# Mutating a nanobody against a Streptomyces Wbl protein

The target is a 4Fe-4S Wbl-type domain-containing protein from Streptomyces: MHTAADLLPVPKLDGLTDQQARGATCVWDETPLTATTAIDLGERTATEGRRCFPRACRPCAMRKAMDALLAHNGSCEQCVDDHTQCPTGLGLVRAVREARW

The starting nanobody, numbered sequentially rather than by an antibody scheme, is: QVQLAESGGGLVQPGGSLRLSCSASGGDLDLPFMGWYRQAPGKQRELVASIQIGIGDTTNYADSVKGRFTISRDNVEKRVYLEMNNLKPEDTAVYYCNALNDYAFYWGQGTQVTVSS

Predicted starting complex, target first:
Amino acid sequence: MHTAADLLPVPKLDGLTDQQARGATCVWDETPLTATTAIDLGERTATEGRRCFPRACRPCAMRKAMDALLAHNGSCEQCVDDHTQCPTGLGLVRAVREARW
Amino acid sequence: QVQLAESGGGLVQPGGSLRLSCSASGGDLDLPFMGWYRQAPGKQRELVASIQIGIGDTTNYADSVKGRFTISRDNVEKRVYLEMNNLKPEDTAVYYCNALNDYAFYWGQGTQVTVSS
């Protein structure tokens, strides 16, 4: 099963500010983050070897997860036929749920 | 499981109007998203309009229907509506209600809209 963070469209790492790369601000709107307000998008390594810890605010994470789910929903034959058999669709539903809380 | 039931489709002349309705029943009806997709023969199902509740109420429309279609929602009755005005032949499709709860997304069986002179 994919983690919810793996399914979100994280921006290219070389375009992140230092604060975004440290996980201090949201990768999409630069909103300052706290441990309780942040959605962890998973550690990644940039091209030059810099370790990045992208995180997002819940409104951005919700919006990105919803956009991804809605785009996948209509274009995936499995999700149209029986979404319970589509790991990507289920992972995106989970990503939306986790961002709401 | 959530069940979605659409109604309101039919045959209409270009320039005409229709109002689609969808009701949700069963299952977990905390539905942060309800919306409408449509599918013309040989094409993928495309999002037409959506309404989200809980993280800022937000409506979205496909560019091809902006200004002509209006989505609205009755959260007490768990219904969503699509008012379609100034209908065009390219709006011809099966229209599907779609909703999301914490566990899954759900589709209705669809209602046919045909715009023909």
């Amino acid at each position: 099963m994919h983690t919810a963070a793996d399914l979100l469209p994280v921006p290219k790492l070389d375009g992140l500010t230092d604060q975004q790369a440290r996980g201090a601000t949201c990768v999409w709107d630069e909103t300052p983050l706290t441990a309780t307000t942040a959605i962890d998008l998973g550690e990644r390594t940039a091209t030059e070897g810099r370790r990045c810890f992208p995180r997002a605010c819940r409104p951005c994470a919700m919006r990105k997860a919803m956009d991804a789910l809605l785009a996948h929903n209509g274009s995936c034959e499995q999700c149209v036929d029986d979404h319970t058999q589509c790991p990507t669709g289920l992972g995106l539903v989970r990503a939306v749920r986790e961002a709401r809380w | 499981q959530v069940q979605l039931a659409e109604s309101g489709g039919g045959l209409v002349q270009p320039g005409g109007s229709l109002r689609l309705s969808c009701s949700a029943s069963g299952g977990d009806l905390d539905l942060p998203f309800m919306g409408w997709y449509r599918q013309a023969p040989g094409k993928q199902r495309e999002l037409v309009a959506s309404i989200q509740i809980g993280i800022g109420d937000t409506t979205n429309y496909a560019d091809s229907v902006k200004g002509r279609f209006t989505i609205s929602r009755d959260n007490v009755e768990k219904r969503v509506y699509l008012e379609m005005n100034n209908l065009k032949p390219e709006d011809t499709a099966v229209y599907y209600c779609n909703a999301l709860n914490d566990y899954a997304f759900y589709w209705g069986q669809g209602t046919q809209v045909t715009v023909s002179s």

Every structure and every effect on binding described here is a computed prediction, and none has been measured.

1. What happens with phenylalanine in place of Leu100 and glutamate in place of Asn101, both in the binder's CDR3? The variant ranks worse than the starting design, which remains the parent. Leu100 normally nestles among the target's Met66, Leu69, Val93 and Val96, while Asn101 only grazes Val93. The variant has no reliable modelled placement. A rigid ring or a new charge could each disturb this greasy patch, and the pair cannot be separated.

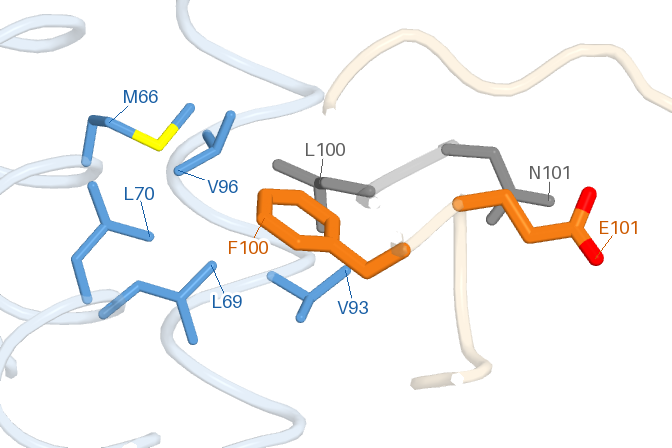
Phenylalanine replaces Leu100 and glutamate replaces Asn101 near target Met66, Leu69, Val93 and Val96, with old side chains gray, new ones orange and target residues blue. Dashes in these pictures mark polar contacts in a single prediction; the discussion ignores those that don't recur across predictions.

2. How does the binder fare with glutamate in place of Gln52 in CDR2 and tryptophan in place of Tyr103 in CDR3? It ranks better and becomes the new parent. Gln52 rested against the target's Met66, whereas Glu52 forms a salt bridge with its Arg63. Tyr103 hardly reached the target's Val93, but Trp103 lies against Arg97. An acid and a broad aromatic face are both natural partners for arginine, so either mutation could be responsible.

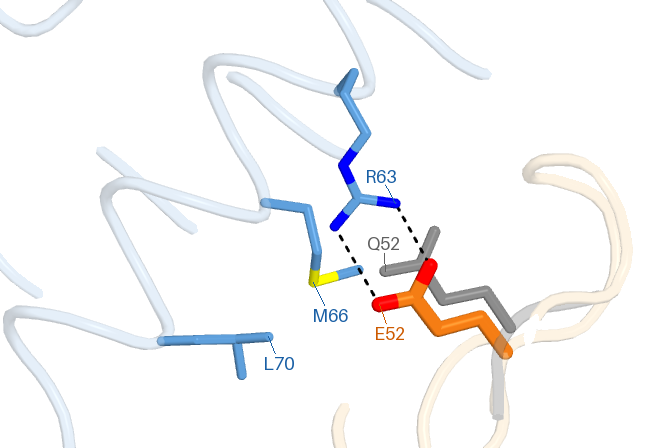
Glutamate replaces Gln52 beside target Arg63, Met66 and Leu70.

3. What about tryptophan in place of the binder's Leu100? This ranks far worse, and the parent stays. Leucine fits against the target's Met66, Leu69 and Val93, but with tryptophan the complex can no longer be modelled with confidence. As the only mutation, it suggests that this hydrophobic site has little room for a large ring.

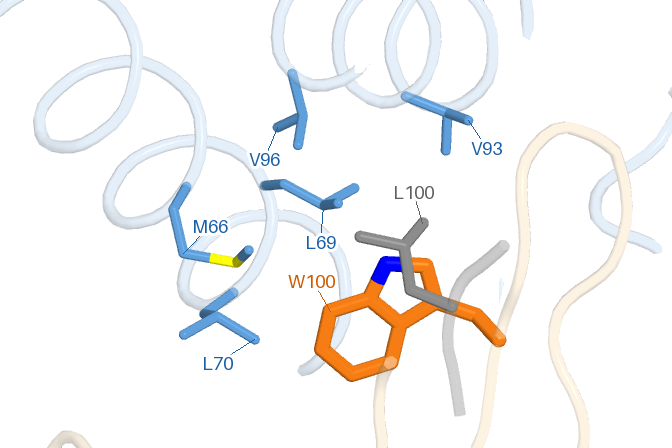
Tryptophan replaces Leu100 among target Met66, Leu69, Leu70, Val93 and Val96.

4. What comes of leucine in place of Phe33 in CDR1 and asparagine in place of Asp102 in CDR3? The ranking is about the same, so neither is kept. Leu33 covers the target's Met66 and Leu70 as the ring did. Asn102 retains the backbone hydrogen bond to the target's Arg97, trades the salt bridge with Arg100 for a hydrogen bond, and loses the bond to Trp101. Neither the ring nor the charge appears essential.

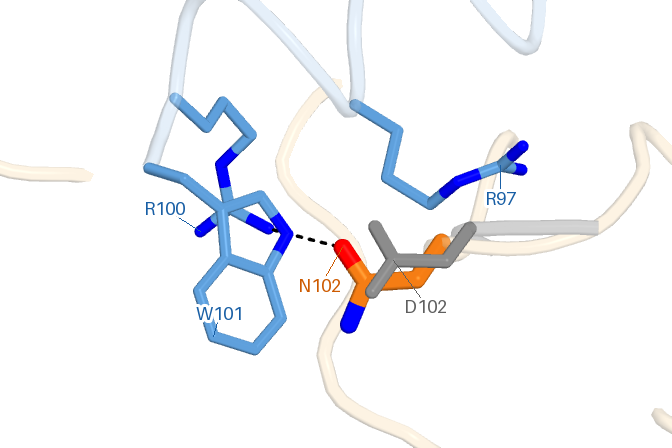
Asparagine replaces Asp102 near target Arg97, Arg100 and Trp101.

5. And asparagine in place of Thr58, in the binder's CDR2? The variant ranks level with the parent and is set aside. Both side chains only brush the target's Arg63, so swapping one small polar group for another at the edge of the interface probably changes little.

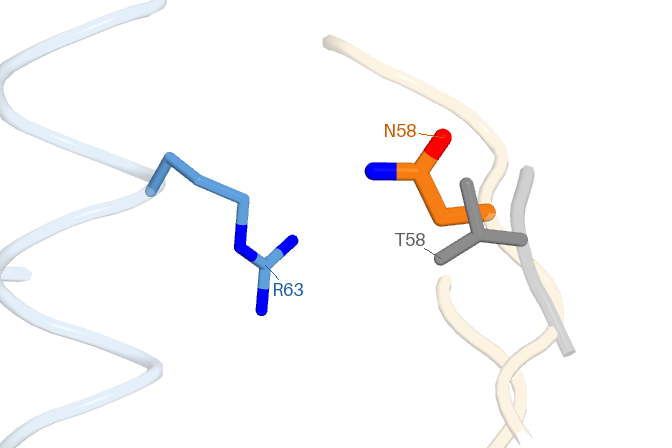
Asparagine replaces Thr58 next to target Arg63.

6. What is the effect of phenylalanine in place of Ile55 in CDR2, with glutamate in place of Asp102? Again the ranking hardly moves, and the parent is unchanged. Phe55 keeps isoleucine's contact with the target's Met62 and also reaches Arg100. Glu102 holds the backbone hydrogen bond to the target's Arg97 and leans on Trp101, but gives up the salt bridge with Arg100 and the hydrogen bond to Trp101. The gains and losses may cancel, or may all be minor.

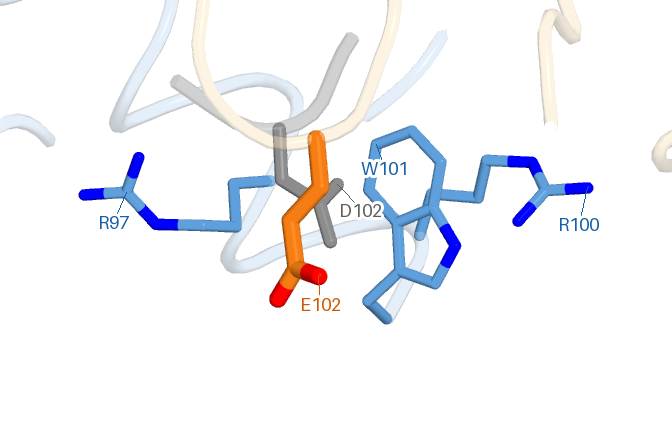
Glutamate replaces Asp102 near target Arg97, Arg100 and Trp101.

7. How do leucine in place of Asn98 and isoleucine in place of Ala104, both in CDR3, turn out? Together they rank far worse and are dropped. In the parent, Asn98 hydrogen-bonds to the target's Asn73, and Ala104 sits against its His83. The variant's position on the target is too uncertain to read contacts from. Leucine cannot make that side-chain hydrogen bond, and isoleucine may crowd the histidine, but either explanation is a guess.

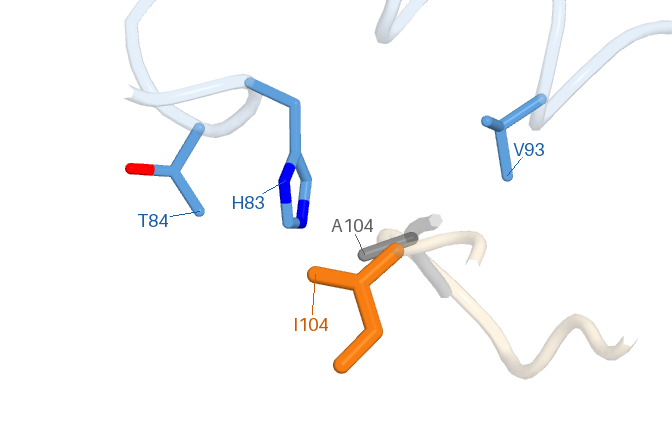
Isoleucine replaces Ala104 near target His83, Thr84 and Val93.

8. What follows from arginine in place of the binder's Phe33 and isoleucine in place of its Glu52? The result ranks far worse, leaving the parent as it is. Phe33 covered the target's Met66 and Leu70, and Glu52 paired with Arg63, while the variant yields no trustworthy arrangement. Putting a positive charge over hydrophobic residues and removing the acid near an arginine are both plausible causes.

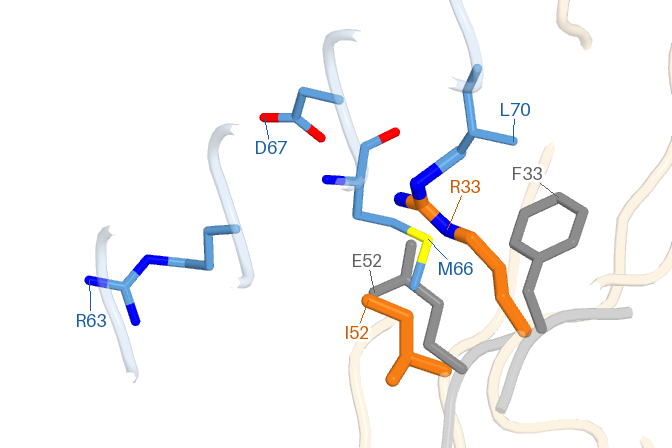
Arginine replaces Phe33 and isoleucine replaces Glu52 near target Arg63, Met66, Asp67 and Leu70.

9. What about glutamine in place of Phe33, along with leucine in place of Phe105 in CDR3? This variant ranks better, and both mutations carry forward. Gln33 still lies across the target's Met66 and Leu70. Phe105 touched the target's Leu69, Asn73, Cys79, His83 and Val93, and Leu105 keeps only Asn73 and His83. Elsewhere, the binder's Asp102 settles against the target's Trp101, and its Ala104 leaves His83. These contacts offer no clear explanation for the gain.

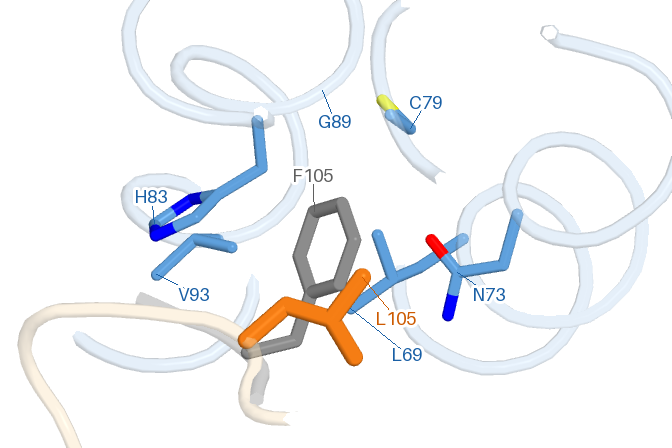
Leucine replaces Phe105 near target Leu69, Asn73, Cys79, His83 and Val93.

10. What happens on restoring tyrosine in place of Trp103 and phenylalanine in place of Leu105? The two designs rank about equally, so the parent keeps Trp103 and Leu105. Tyr103 only skims the target's Arg97, where tryptophan made firm contact, while Phe105 adds the target's Leu69 to Asn73 and His83. The binder's Tyr37 loses its hold on Asn73. The mutations may offset each other, or both positions may simply be tolerant.

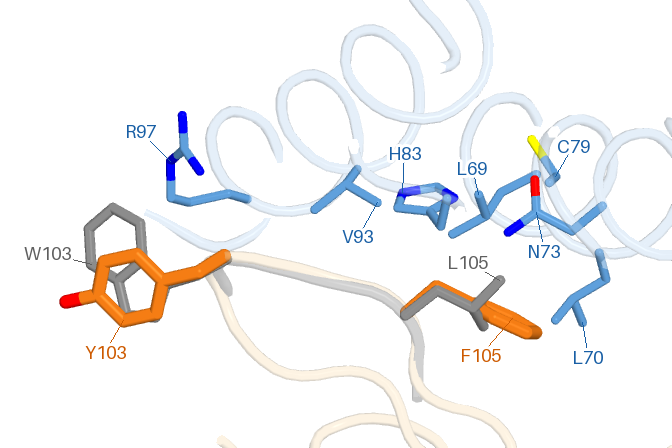
Tyrosine replaces Trp103 and phenylalanine replaces Leu105 near target Leu69, Asn73, His83, Val93 and Arg97.

11. How does the binder do with leucine in place of Asp102 and valine in place of Trp103? It ranks worse, and neither mutation survives. Leu102 keeps the contact and backbone hydrogen bond with the target's Arg97, but no longer engages Arg100 or Trp101. Val103 falls short of Arg97 and just grazes Val93. The likely problem is that this stretch of CDR3 gives up polar and aromatic contacts together, with little in return.

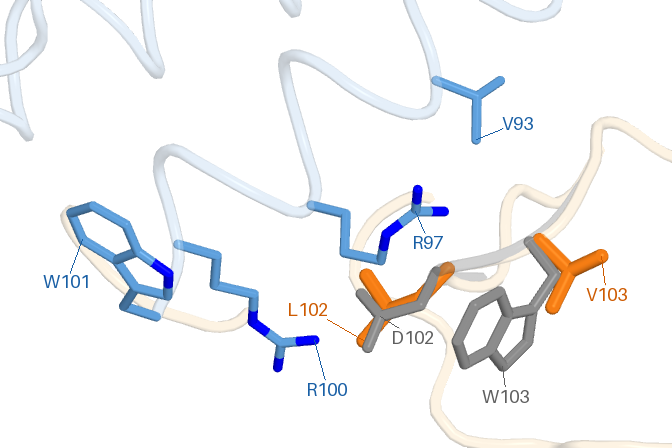
Leucine replaces Asp102 and valine replaces Trp103 near target Val93, Arg97, Arg100 and Trp101.

12. And tryptophan in place of the binder's Asp102? The variant ranks better and takes over as parent. The salt bridge with the target's Arg100 and the contacts with Trp101 go, but the backbone hydrogen bond to Arg97 remains. The new ring spreads across the target's Met62, Val96, Arg97 and Arg100, while the binder's Ser50 and Thr58 come up against Leu70 and Arg63, respectively. This mutation earns the credit alone, probably because it reaches hydrophobic surface that aspartate, asparagine, glutamate and leucine all miss.

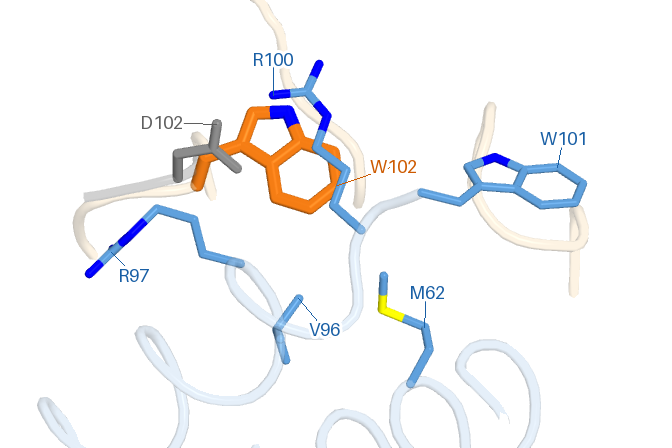
Tryptophan replaces Asp102 among target Met62, Val96, Arg97, Arg100 and Trp101.

13. What does tryptophan do in place of the binder's Glu52? It ranks worse, so glutamate stays. Trp52 touches the target's Met62, Arg63 and Met66, but cannot form the salt bridge with Arg63. The binder's Thr58 also loses its hydrogen bond to that arginine, and its Ile55 shifts from the target's Met62 to Pro59. Polar pairing with Arg63 seems to be worth more here than extra covered surface.

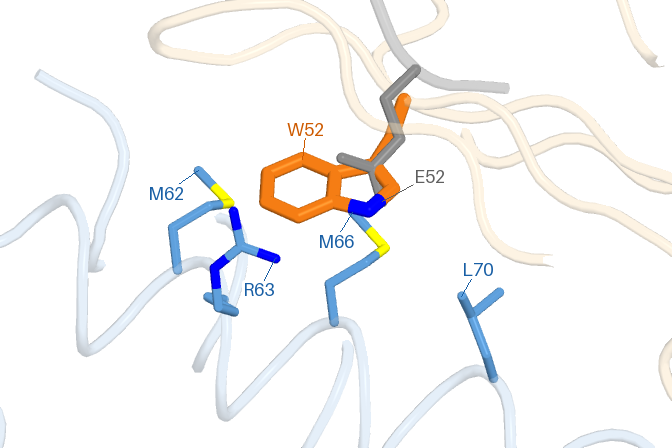
Tryptophan replaces Glu52 near target Met62, Arg63, Met66 and Leu70.

14. What comes of phenylalanine in place of Asp30 in CDR1 and alanine in place of Ser50 in CDR2? The pair ranks far worse and is discarded. Asp30 formed a salt bridge with the target's Arg100, whereas Phe30 finds no lasting partner. Ala50 touches the target's Leu70 as serine did, although the binder's Leu47 loses contact with it. The missing salt bridge is the more obvious suspect, but no variant tests it alone.

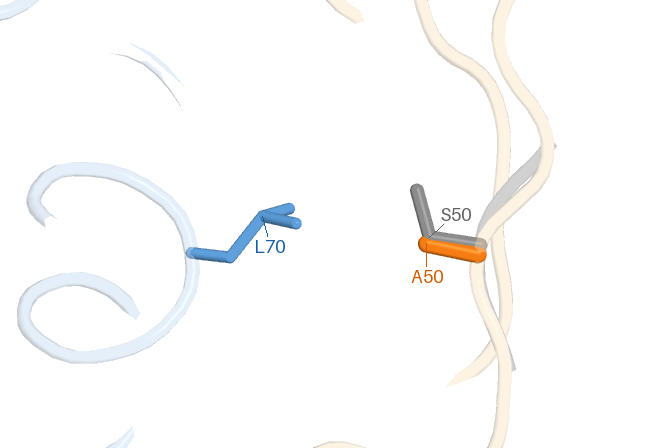
Alanine replaces Ser50 beside target Leu70.

15. What about serine in place of the binder's Thr58 and aspartate in place of its Leu100? This ranks far worse, and the parent holds. Ser58 loses threonine's hydrogen bond and close fit with the target's Arg63. Asp100 makes only faint contact with the target's Met66 and Leu69, and leaves Val93 altogether. Burying a charge among hydrophobic side chains is costly, which makes aspartate the likelier cause.

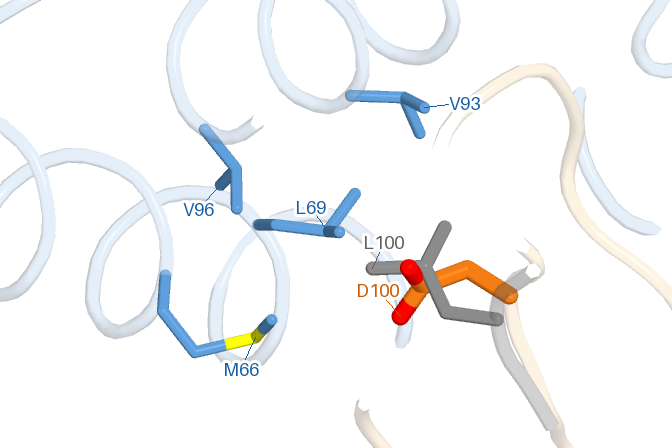
Aspartate replaces Leu100 near target Met66, Leu69, Val93 and Val96.

16. How do aspartate in place of Thr58 and proline in place of Leu100 compare with the parent? They rank far worse and go no further. Asp58 turns the hydrogen bond with the target's Arg63 into a salt bridge. Pro100 still meets the target's Met66 and Leu69, but misses Val93. Proline is shorter than leucine and constrains the backbone, which may outweigh anything the new charge pair offers.

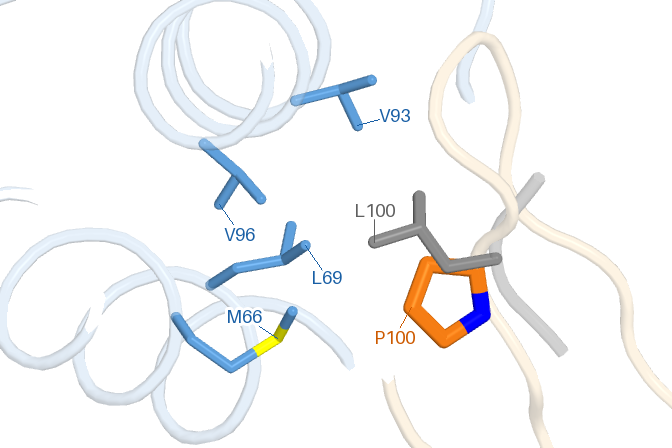
Proline replaces Leu100 near target Met66, Leu69, Val93 and Val96.

17. What is the effect of arginine in place of the binder's Ser50 and leucine in place of its Asn98? The variant ranks far worse, so it is not kept. Arg50 stays on the target's Leu70 and adds a salt bridge with Asp67. Leu98 also meets Leu70, whereas Asn98 in this parent lightly touches Asn73. Meanwhile, the framework's Tyr37 loses the target's Asn73 and Gly74, and its Gln44 loses a hydrogen bond to the backbone of Ser75. New bulk around Leu70 may be levering the framework away.

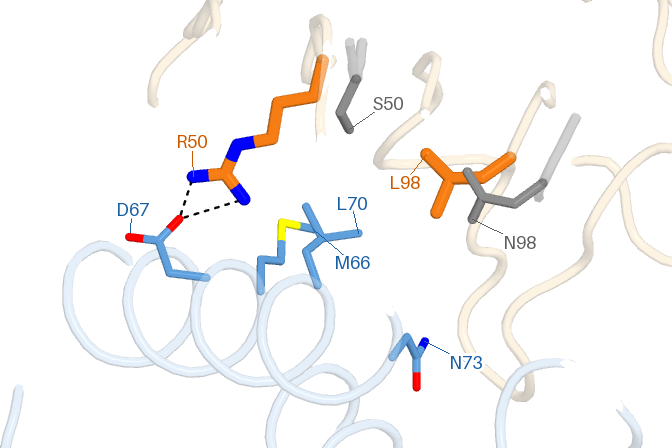
Arginine replaces Ser50 and leucine replaces Asn98 near target Met66, Asp67, Leu70 and Asn73.

18. What happens when leucine in place of Asn98 is paired with phenylalanine in place of Leu105? The combination ranks worse, and the parent stands. Leu98 presses more closely on the target's Asn73. Phe105 adds the target's Leu69, Cys79 and Val93 to leucine's contacts, plus a backbone hydrogen bond to His83. However, the binder's Ser50 and Thr58 let go of Leu70 and Arg63. Phe105 was tolerated earlier, while every variant with Leu98 ranks below its parent, so suspicion falls on Leu98, though it never appears alone.

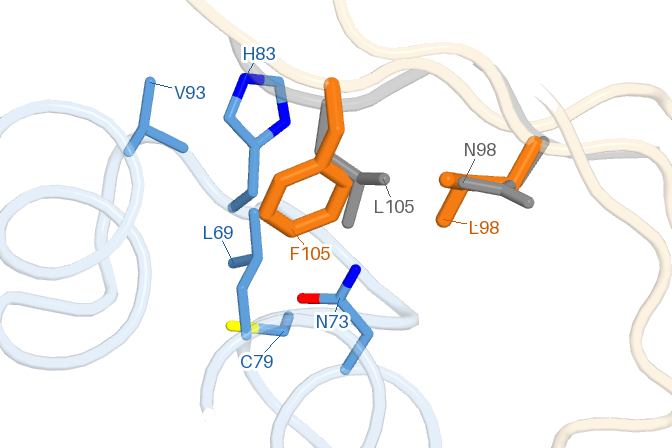
Leucine replaces Asn98 and phenylalanine replaces Leu105 near target Leu69, Asn73, Cys79, His83 and Val93.

19. What about valine in place of the binder's Thr58 and isoleucine in place of its Leu105? There is no real change in rank, and the parent is retained. Val58 rests against the target's Arg63 without threonine's hydrogen bond. Ile105 keeps the target's Asn73 and His83 and picks up Leu69. Both swaps preserve size, and the lost hydrogen bond is apparently either minor or compensated.

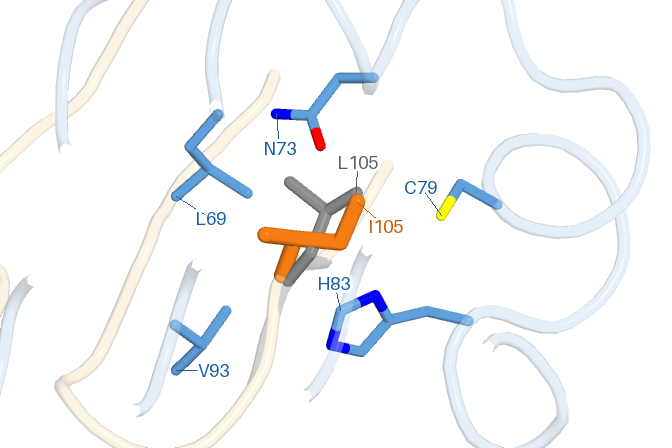
Isoleucine replaces Leu105 near target Leu69, Asn73, Cys79, His83 and Val93.

The best design overall is variant 12, which carries Gln33, Glu52, Trp102, Trp103 and Leu105. It ranks far better than the starting nanobody, and its interface is predicted with confidence.

Its sequence is: QVQLAESGGGLVQPGGSLRLSCSASGGDLDLPQMGWYRQAPGKQRELVASIEIGIGDTTNYADSVKGRFTISRDNVEKRVYLEMNNLKPEDTAVYYCNALNWWALYWGQGTQVTVSS

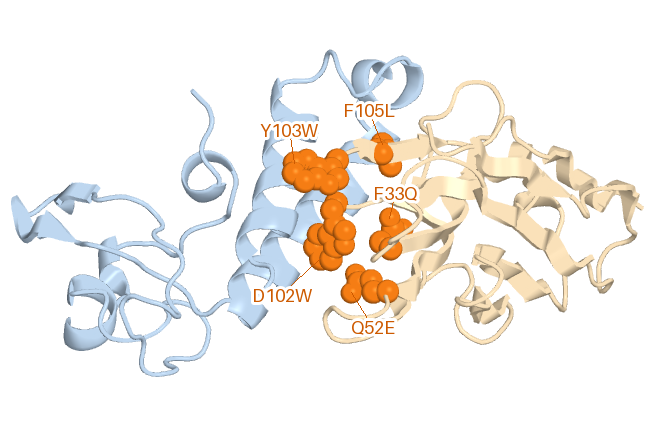
The whole final complex, with the target pale blue, the binder pale orange and side chains that differ from the start as orange spheres.

The predictions favor a binder that covers the hydrophobic face of this target's helices with side chains of well-matched size. Binder position 100 suits leucine, set against the target's Met66, Leu69 and Val93. Variants with an aromatic ring, an acid or proline there all rank lower. The place for bulk is binder position 102, where tryptophan spans the target's Met62, Val96, Arg97 and Arg100 while its backbone hydrogen-bonds to Arg97. The neighbouring Trp103 also covers Arg97, though its own contribution is less certain.

Around that core, the predictions favor acids facing the target's arginines: the binder's Glu52 for Arg63 and, on less direct evidence, its Asp30 for Arg100. They also favor leaving the framework contacts intact, with the binder's Tyr37, Gln44, Arg45 and Trp107 lying along the target from Leu70 to Val80. Keeping Ser50 small and Asn98 polar may help preserve that fit.

Other binder positions look more forgiving. Position 33 accommodates glutamine, leucine or phenylalanine over the target's Met66 and Leu70, position 105 takes leucine, isoleucine or phenylalanine beside Asn73 and His83, and position 58 accepts threonine, asparagine or valine near Arg63. The things to avoid are charge on the hydrophobic face, large rings at binder positions 52 and 100, and new contacts that come at the expense of established ones.